The target is the lichenan-specific phosphotransferase enzyme IIA component from Clostridia. The site is an almost entirely helical surface that mixes hydrophobic and charged side chains.

Target sequence: MNAVEKSMEIIAYGGEGKSLSMMAIQKAREGSFEEAGELLRQAHEAIVKCHQCHSELLFYDAERQDLQVSMLLVHAADHLTSADMTEAMAEEMIHLYKAVREEKKHV

Starting design, an 89-residue minibinder: SSDDESEEVKRLIKRIVKMMVRYLDEAEEKIDNEEFDEALEILEDLEQKLEEALDDDESQREQGVIEDLMEAFQFARGYLTIKAFLKSQ

This is the structural model for those sequences.
């Protein structure tokens, strides 16, 4: 098990998930809700990969109890949490933009 | 399509992470052997390669991944720099 490699993978997949989540919000703001949904699905897939890498580290640590906690690992854990939050917020933002468009004001 | 770009991003992640781990392992080996100038050169070379990967016609998703990995590189470089300083005393 290479903890540096897994930490880097967590950061990369988490970042991809966050980027896709933000793109989904942008598409929803533009009214492109099908595209927003597809981007959010892909964001979830990246975040699942992120969680898989994190679970490998957790399992390794529980089994071997020799995992050294580094600032890189802490940063990777921050990315995981941030990715989860960004995905959840993106889902709520998409719902909000849908509701706003359905309540279009008469002008 | 966005599915094709997702596969390209996954390949990019695997390629860059593998390169980073290789460079960082080599730099740490140099530090362990007290070859500090060589370790610095390895870290500078890695930084340059990451900057070159960021330079060009990368998509927004690819640029974001590379930026995140450059940030991760700074954490690893900071650790190795401190390790080298402690060994040099």
């Amino acid at each position: 098990m290479n903890a540096v490699e897994k930490s880097m993978e967590i950061i990369a997949y988490g970042g991809e998930g966050k980027s896709l989540s933000m793109m989904a919000i942008q598409k929803a703001r533009e009214g492109s809700f099908e595209e927003a949904g597809e981007l959010l699905r892909q964001a979830h897939e990246a975040i699942v990969k992120c969680h898989q890498c994190h679970s490998e580290l957790l399992f390794y640590d529980a089994e071997r109890q020799d995992l050294q906690v580094s600032m890189l690992l802490v940063h990777a854990a921050d990315h995981l949490t941030s990715a989860d939050m960004t995905e959840a917020m993106a889902e709520e933002m998409i719902h909000l933009y849908k509701a706003v468009r359905e309540e279009k004001k008469h002008v | 399509s966005s599915d094709d770009e997702s596969e390209e991003v996954k390949r990019l992640i695997k390629r860059i992470v593998k390169m980073m781990v290789r460079y960082l392992d080599e730099a740490e080996e140099k530090i362990d052997n007290e070859e500090f100038d060589e370790a610095l050169e390895i870290l500078e070379d890695l930084e340059q390669k990451l900057e070159e990967a960021l330079d060009d016609d990368e998509s927004q998703r690819e640029q974001g991944v590379i930026e995140d990995l450059m940030e991760a590189f700074q954490f690893a470089r900071g650790y190795l720099t401190i390790k080298a300083f402690l060994k040099s005393q």

All structures and binding effects here come from computation, not measurement.

The binder starts out docked through helices 1 and 3. On helix 1, Val9, Ile13, Val17, Met20 and Val21 lie along the target between Glu5 and Glu16, and Lys14 pairs with target Glu9. On helix 3, Arg61 pairs with target Glu16, Leu69 rests on target Met8 and Ala12, and Glu71 and Phe75 meet target His75. Each variant is made from, and compared with, the working design, meaning the best so far.

## Variant 1

Mutant Leu24Val with Asp25Leu; predicted target binding is diminished. Binder Leu24 grazes target Val4 and Met8, while the shorter valine grazes only Met8. Position 25 gives up its faint contact with target Asn2, and farther away binder Asp3 loses its salt bridge to target Arg41. Neither mutation is kept.

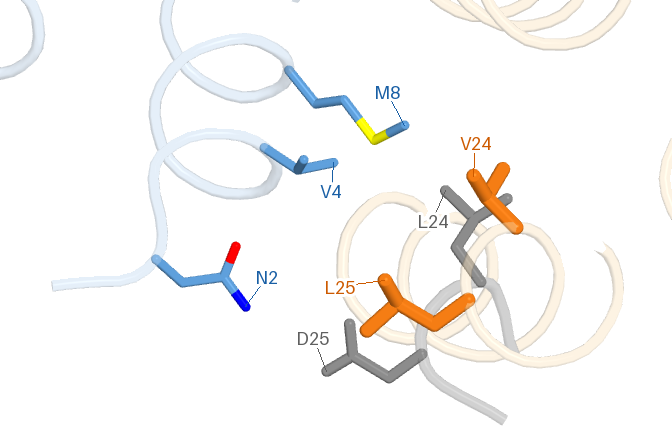
Leu24Val and Asp25Leu near target Asn2, Val4 and Met8, with old side chains gray, new ones orange and target residues blue. In every panel, a dashed line is a polar contact in that particular model; some don't hold up in repeat predictions, and the text doesn't count them.

## Variant 2

For the Glu71Tyr, Ala72Met and Phe75Ser variant, binding is predicted to deteriorate sharply. The original residues hydrogen-bond to target His75 and cover target Ile11, Met71 and Leu72. The variant cannot be placed reliably, so lost hydrophobic cover at binder position 75 is only a possible cause. The working design stands.

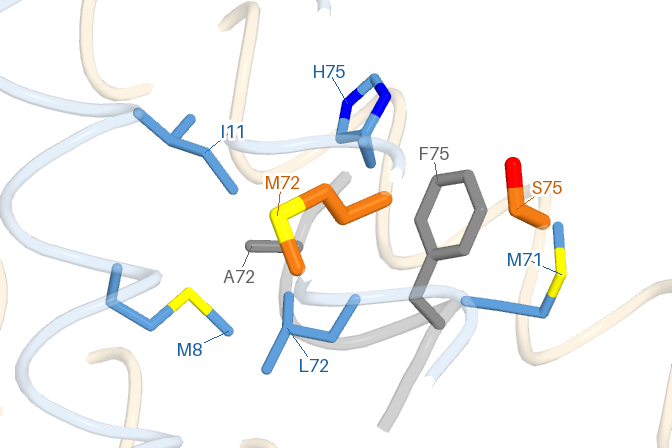
Ala72Met and Phe75Ser with target Met8, Ile11, Met71, Leu72 and His75.

## Variant 3

As for Ser2Phe, Asp68Lys and Leu69Ile, the binder ends up with far worse predicted binding. Beforehand, Ser2 hydrogen-bonds to target Gln42, Asp68 skims the surface, and Leu69 sits on target Met8 and Ala12. No dependable complex emerges to show what replaces these contacts, and the set is dropped.

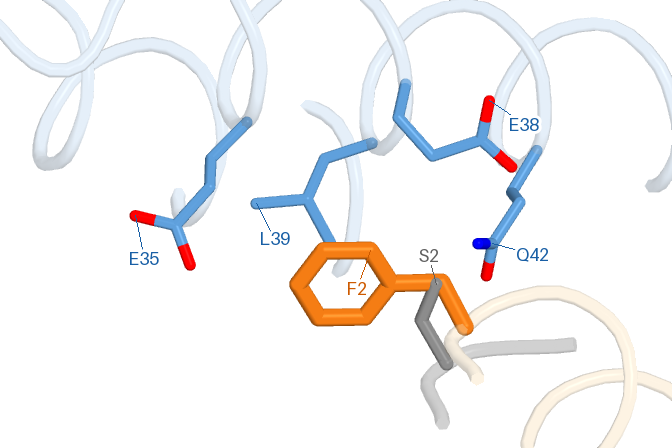
Ser2Phe with target Glu35, Glu38, Leu39 and Gln42.

## Variant 4

Consider Lys10Arg, Arg61Tyr and Phe75Ile, which together tend to worsen computed binding. Binder Arg10 gains a salt bridge to target Glu45 but approaches the like charge of target Lys49. Binder Tyr61 still lies against target Leu20 and Met23, without the salt bridge to Glu16, and Ile75 keeps the phenylalanine's partners. The altered charge pairing may be responsible, though no mutation is isolated. None carries forward.

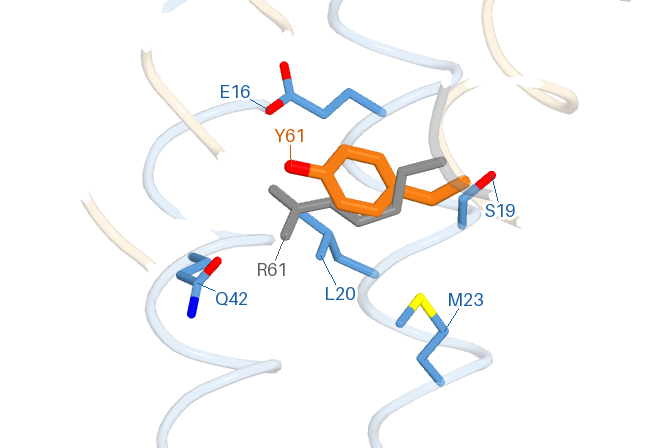
Arg61Tyr with target Glu16, Ser19, Leu20, Met23 and Gln42.

## Variant 5

Mutant Asp3Glu, Arg61Pro and Phe75Met; modelled binding is diminished. The salt bridges from binder Asp3 to target Arg41 and from binder Arg61 to target Glu16 disappear, and Met75 misses target Leu72. New contacts, including binder Lys18 with target Glu5, apparently fail to compensate. The working design is unchanged.

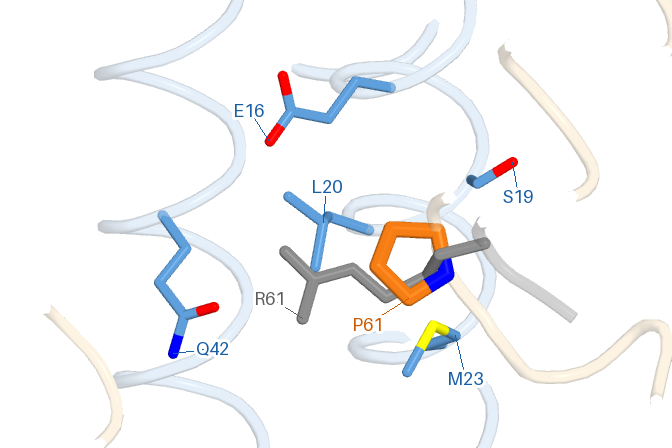
Arg61Pro with target Glu16, Ser19, Leu20, Met23 and Gln42.

## Variant 6

For the Asp68Gly, Leu69Ile and Glu71Asn variant, binding is expected to deteriorate. Binder Asn71 hydrogen-bonds to target His75 and His79, and Gly68 only brushes target Ile11. Binder Ile69 holds target Ala12 but loses Met8, perhaps because isoleucine branches closer to the backbone than leucine. The variant is set aside.

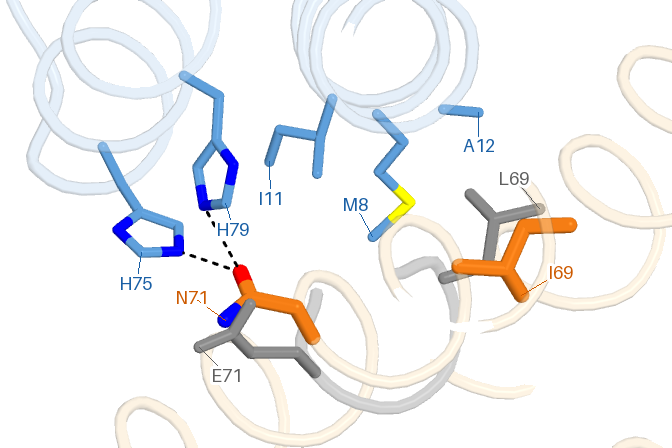
Glu71Asn and Leu69Ile with target Met8, Ile11, Ala12, His75 and His79.

## Variant 7

As for Glu71Tyr alone, the binder ends up binding worse in the prediction. Glutamate lies against target His75 and hydrogen-bonds to it, whereas tyrosine hardly reaches His75 or His79. Binder Asp3 also parts from target Arg41. A smaller polar group seems to suit these histidines better than a bulky ring, and Glu71 stays.

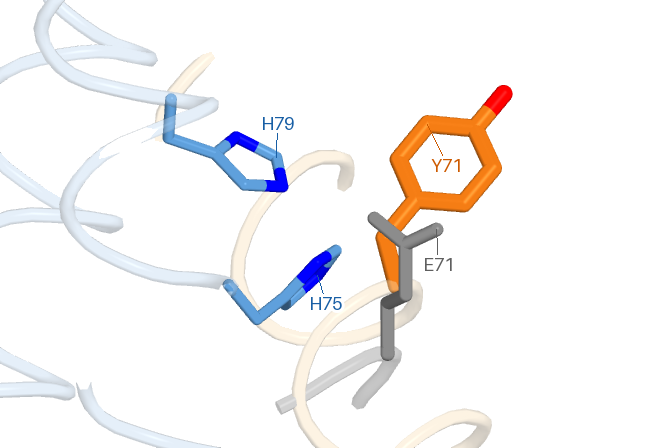
Glu71Tyr with target His75 and His79.

## Variant 8

Consider Leu69Ile alone, which is predicted to worsen binding greatly. Leucine fits against target Met8 and Ala12, but its isomer yields no trustworthy docking, suggesting that shape matters here beyond hydrophobicity. The same mutation does dock in variant 6, so its cost appears to depend on its neighbours. Leu69 stays.

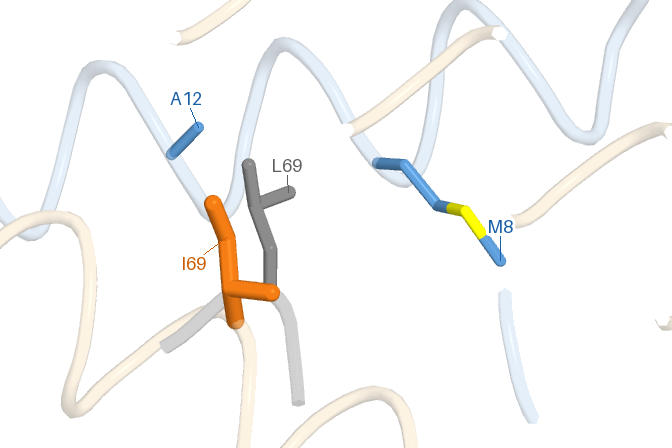
Leu69Ile with target Met8 and Ala12.

## Variant 9

Mutant Lys10Phe; predicted target binding is greatly enhanced. Lysine makes only glancing contact with target Tyr13 and Lys49, while phenylalanine settles against Tyr13, Glu45, Ala46 and Lys49. Binder Ser6 also gains a hydrogen bond to target Gln42. The ring plausibly buries the tyrosine, the alanine and the carbon stems of the charged residues, and the swap removes a positive charge near target Lys49. This becomes the working design.

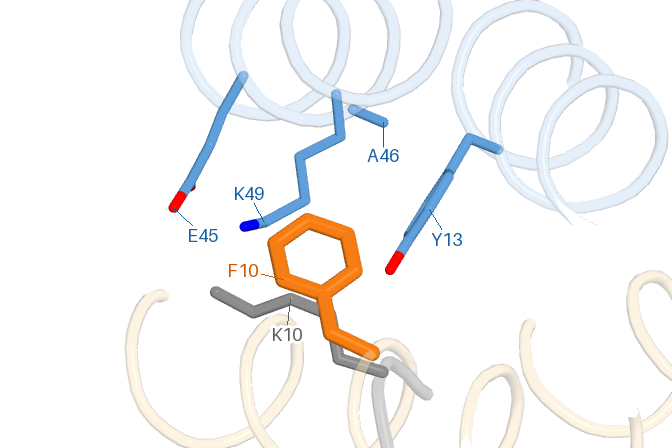
Lys10Phe with target Tyr13, Glu45, Ala46 and Lys49.

## Variant 10

For the Lys14Arg, Val21Leu and Glu71Met variant, computed binding deteriorates severely. In the working design, Lys14 pairs with target Glu9, Val21 touches target Glu5, and Glu71 hydrogen-bonds to target His75. Methionine is a poor substitute for that hydrogen-bonding group, but the variant's placement is too uncertain to assign blame. All are discarded.

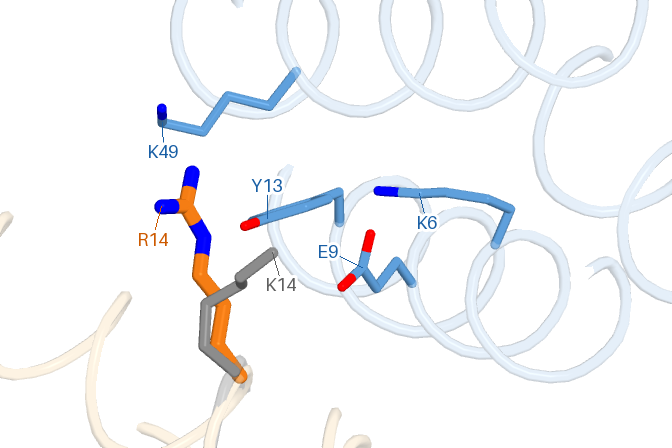
Lys14Arg, with the variant laid onto the earlier design's pose, near target Lys6, Glu9, Tyr13 and Lys49.

## Variant 11

As for Lys18Arg with Arg61Pro, modelled binding ends up far worse. Binder position 18 stays marginal beside target Glu5. Proline forfeits the arginine's salt bridge to target Glu16, its hydrogen bond to Gln42 and its packing against Leu20, and may also strain helix 3. This echoes variants 4 and 5, although Arg61 changes alongside other residues each time. Neither mutation is kept.

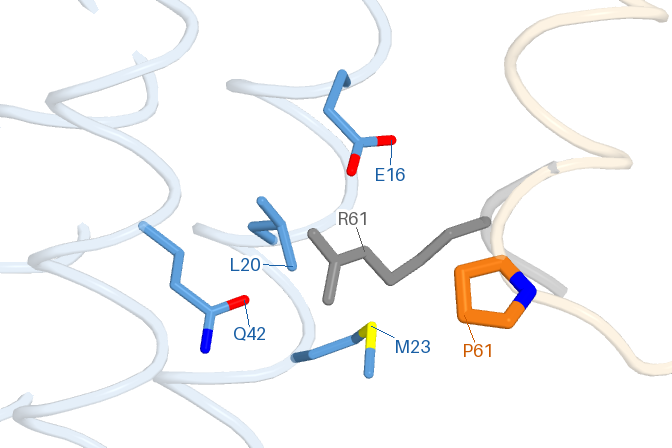
Arg61Pro with target Glu16, Leu20, Met23 and Gln42.

## Variant 12

Consider Ser2Thr, Val9His and Val17Leu, which are expected to worsen binding greatly. Binder Ser2 hydrogen-bonds to target Glu38 and Gln42, Val9 rests on target Glu16, and Val17 nestles among target Glu5, Met8 and Glu9. Each replacement is larger, so crowding is conceivable, but there is no reliable complex to check. The working design stands.

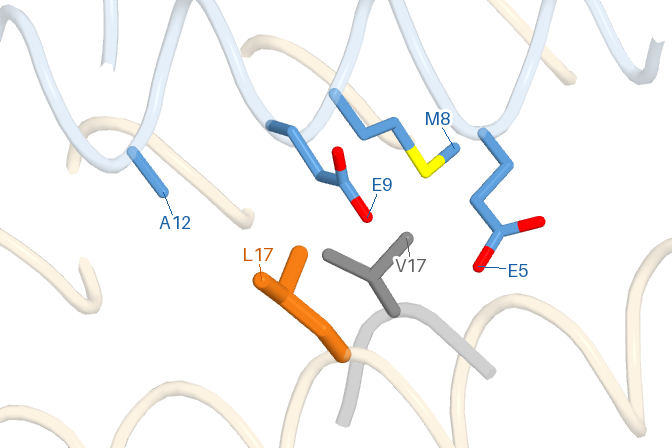
Val17Leu with target Glu5, Met8, Glu9 and Ala12.

## Variant 13

Mutant Ile13Trp; computed binding is greatly diminished. Tryptophan retains target Ala12 and Tyr13, reaches Glu9 and hydrogen-bonds to Glu16. Meanwhile binder Val9 loses target Glu16, and binder Ser6 loses target Gln42. The large ring may gain its contacts by displacing the rest of helix 1. Ile13 stays.

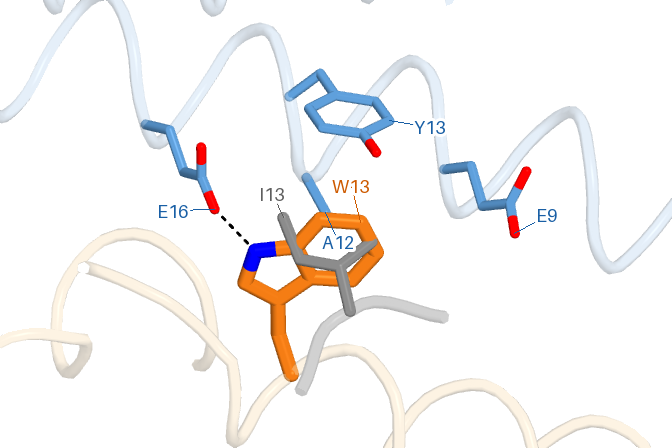
Ile13Trp with target Glu9, Ala12, Tyr13 and Glu16.

## Variant 14

For the Gly64Asn and Ala76Glu variant, binding is predicted to improve. Binder Gly64 has no lasting contact, whereas asparagine hydrogen-bonds to target Ser19. Binder Ala76 merely skims target Met8, while the longer glutamate lies against target Val4 and Leu72, presumably through its carbon stem. Either or both could supply the gain, and both join the working design.

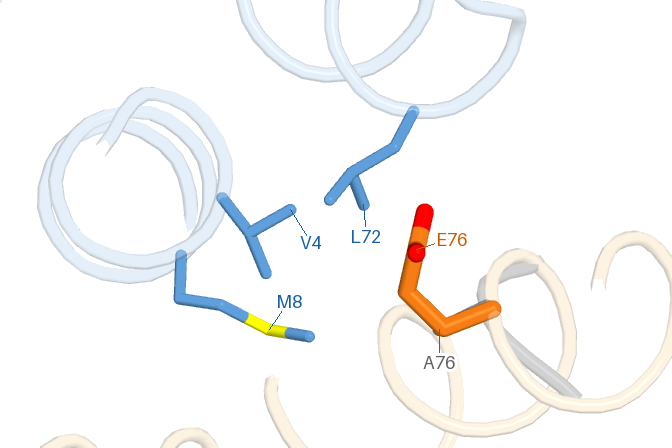
Ala76Glu with target Val4, Met8 and Leu72.

## Variant 15

As for Asp57Gln, Phe75Ile and Leu86Glu, the binder ends up with better predicted binding. Ile75 covers target Met71, Leu72 and His75 as phenylalanine does. Binder positions 57, in a loop, and 86, on helix 3, make no persistent target contact before or after. Binder Arg61 regains target Met23, but the contacts do not clearly explain the gain. All three mutations carry forward.

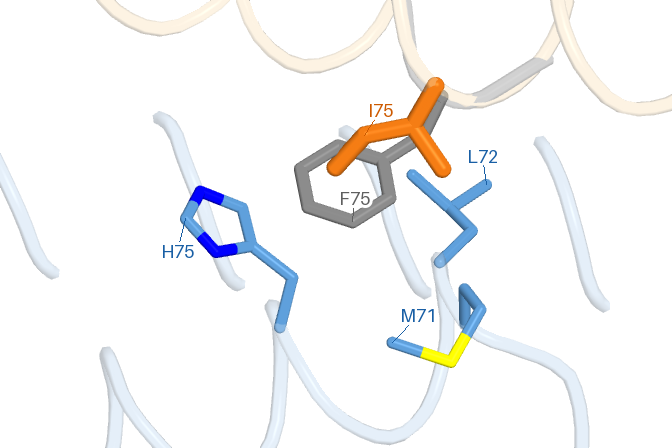
Phe75Ile with target Met71, Leu72 and His75.

## Variant 16

Consider Val65His, which sharply worsens modelled binding. Valine sits lightly by target Ala12 and Glu16; histidine presses on both and hydrogen-bonds to Glu16. As with Ile13Trp, binder Val9 loses target Glu16 and binder Ser6 loses target Gln42, again suggesting that bulk over this patch shifts helix 1. Val65 stays.

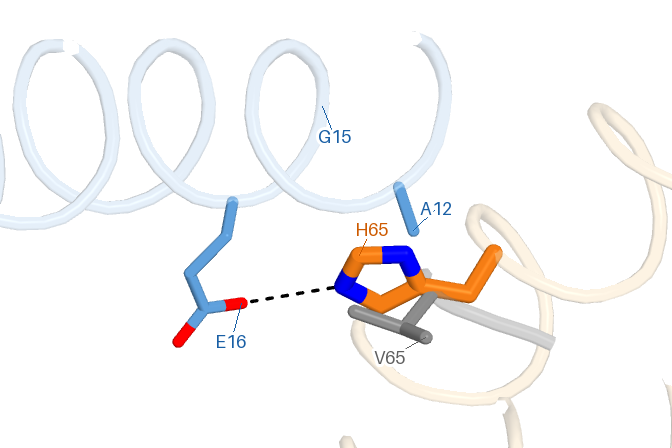
Val65His with target Ala12, Gly15 and Glu16.

## Variant 17

Mutant Phe10Lys with Ile13Lys; expected binding is greatly diminished. Binder Phe10 and Ile13 together cover target Tyr13 and its neighbours, including Ala12 and Ala46. With lysines, the binder finds no convincing position, probably because charges are costly to bury on this largely nonpolar patch. Both mutations are dropped.

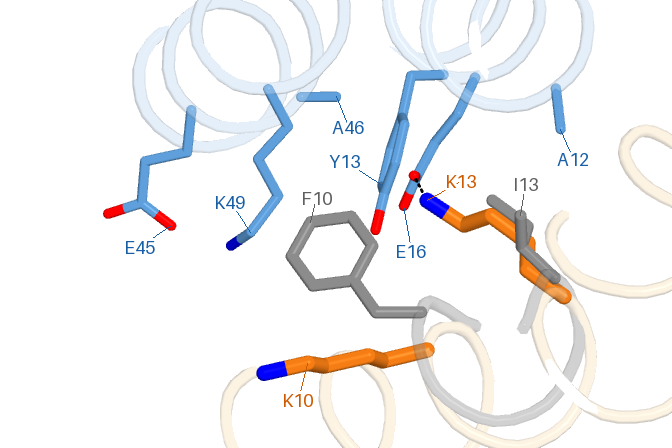
Phe10Lys and Ile13Lys with target Ala12, Tyr13, Glu16, Glu45, Ala46 and Lys49.

## Variant 18

For the Phe10Arg, Asp68Asn and Glu71Asp variant, predicted binding deteriorates. Binder Arg10 keeps target Tyr13 and Lys49, loses Glu45 and Ala46, and brings a like charge beside Lys49. The shorter Asp71 loses the hydrogen bond to target His75. Binder Asn68 gains one to target His79, but Asn64 loses its bond to target Ser19. These effects cannot be separated, and the set is not kept.

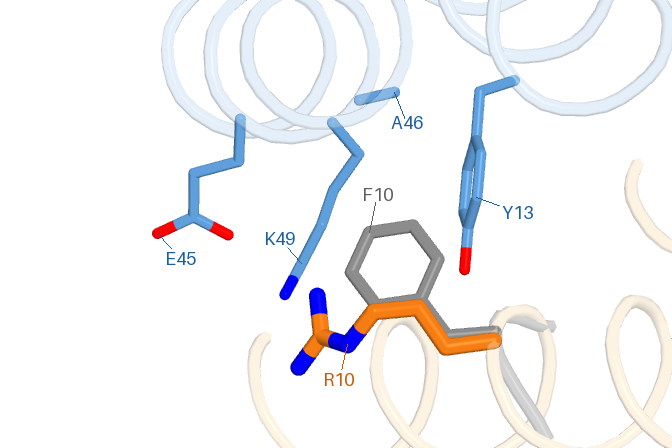
Phe10Arg with target Tyr13, Glu45, Ala46 and Lys49.

## Final design

The best design is variant 15, which carries Lys10Phe, Asp57Gln, Gly64Asn, Phe75Ile, Ala76Glu and Leu86Glu. Its interface is confidently modelled, and it is predicted to bind far better than the start.

Final sequence: SSDDESEEVFRLIKRIVKMMVRYLDEAEEKIDNEEFDEALEILEDLEQKLEEALDDQESQREQNVIEDLMEAFQIERGYLTIKAFEKSQ

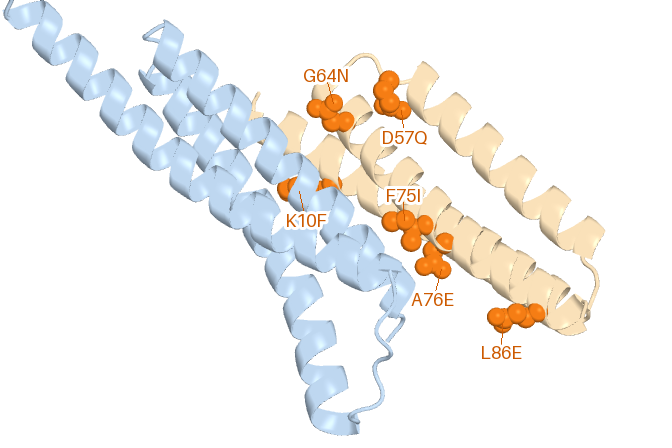
The whole final complex, with the target pale blue, the binder pale orange and side chains that differ from the start as orange spheres.

## What the target wants

On binder helix 1, the predictions favor a hydrophobic face. The clearest gain is phenylalanine at position 10, against target Tyr13, Glu45, Ala46 and Lys49. Modest nonpolar side chains at binder positions 9, 13, 17, 20 and 21 continue that face, with Lys14 paired to target Glu9.

On helix 3, they favor leucine at 69 over target Met8 and Ala12, glutamate at 71 for target His75, and a compact valine at 65. Evidence from combined mutations also supports arginine at 61 for target Glu16, asparagine at 64 for target Ser19, isoleucine or phenylalanine at 75, and glutamate at 76 against target Leu72.

The predictions disfavor positive charge at binder position 10, large rings at 13, 65 or 71, isoleucine at 69, and combinations that remove Arg61. An added hydrogen bond is not enough to improve predicted binding when it comes with bulk that disturbs the fit around target Ala12 and Glu16.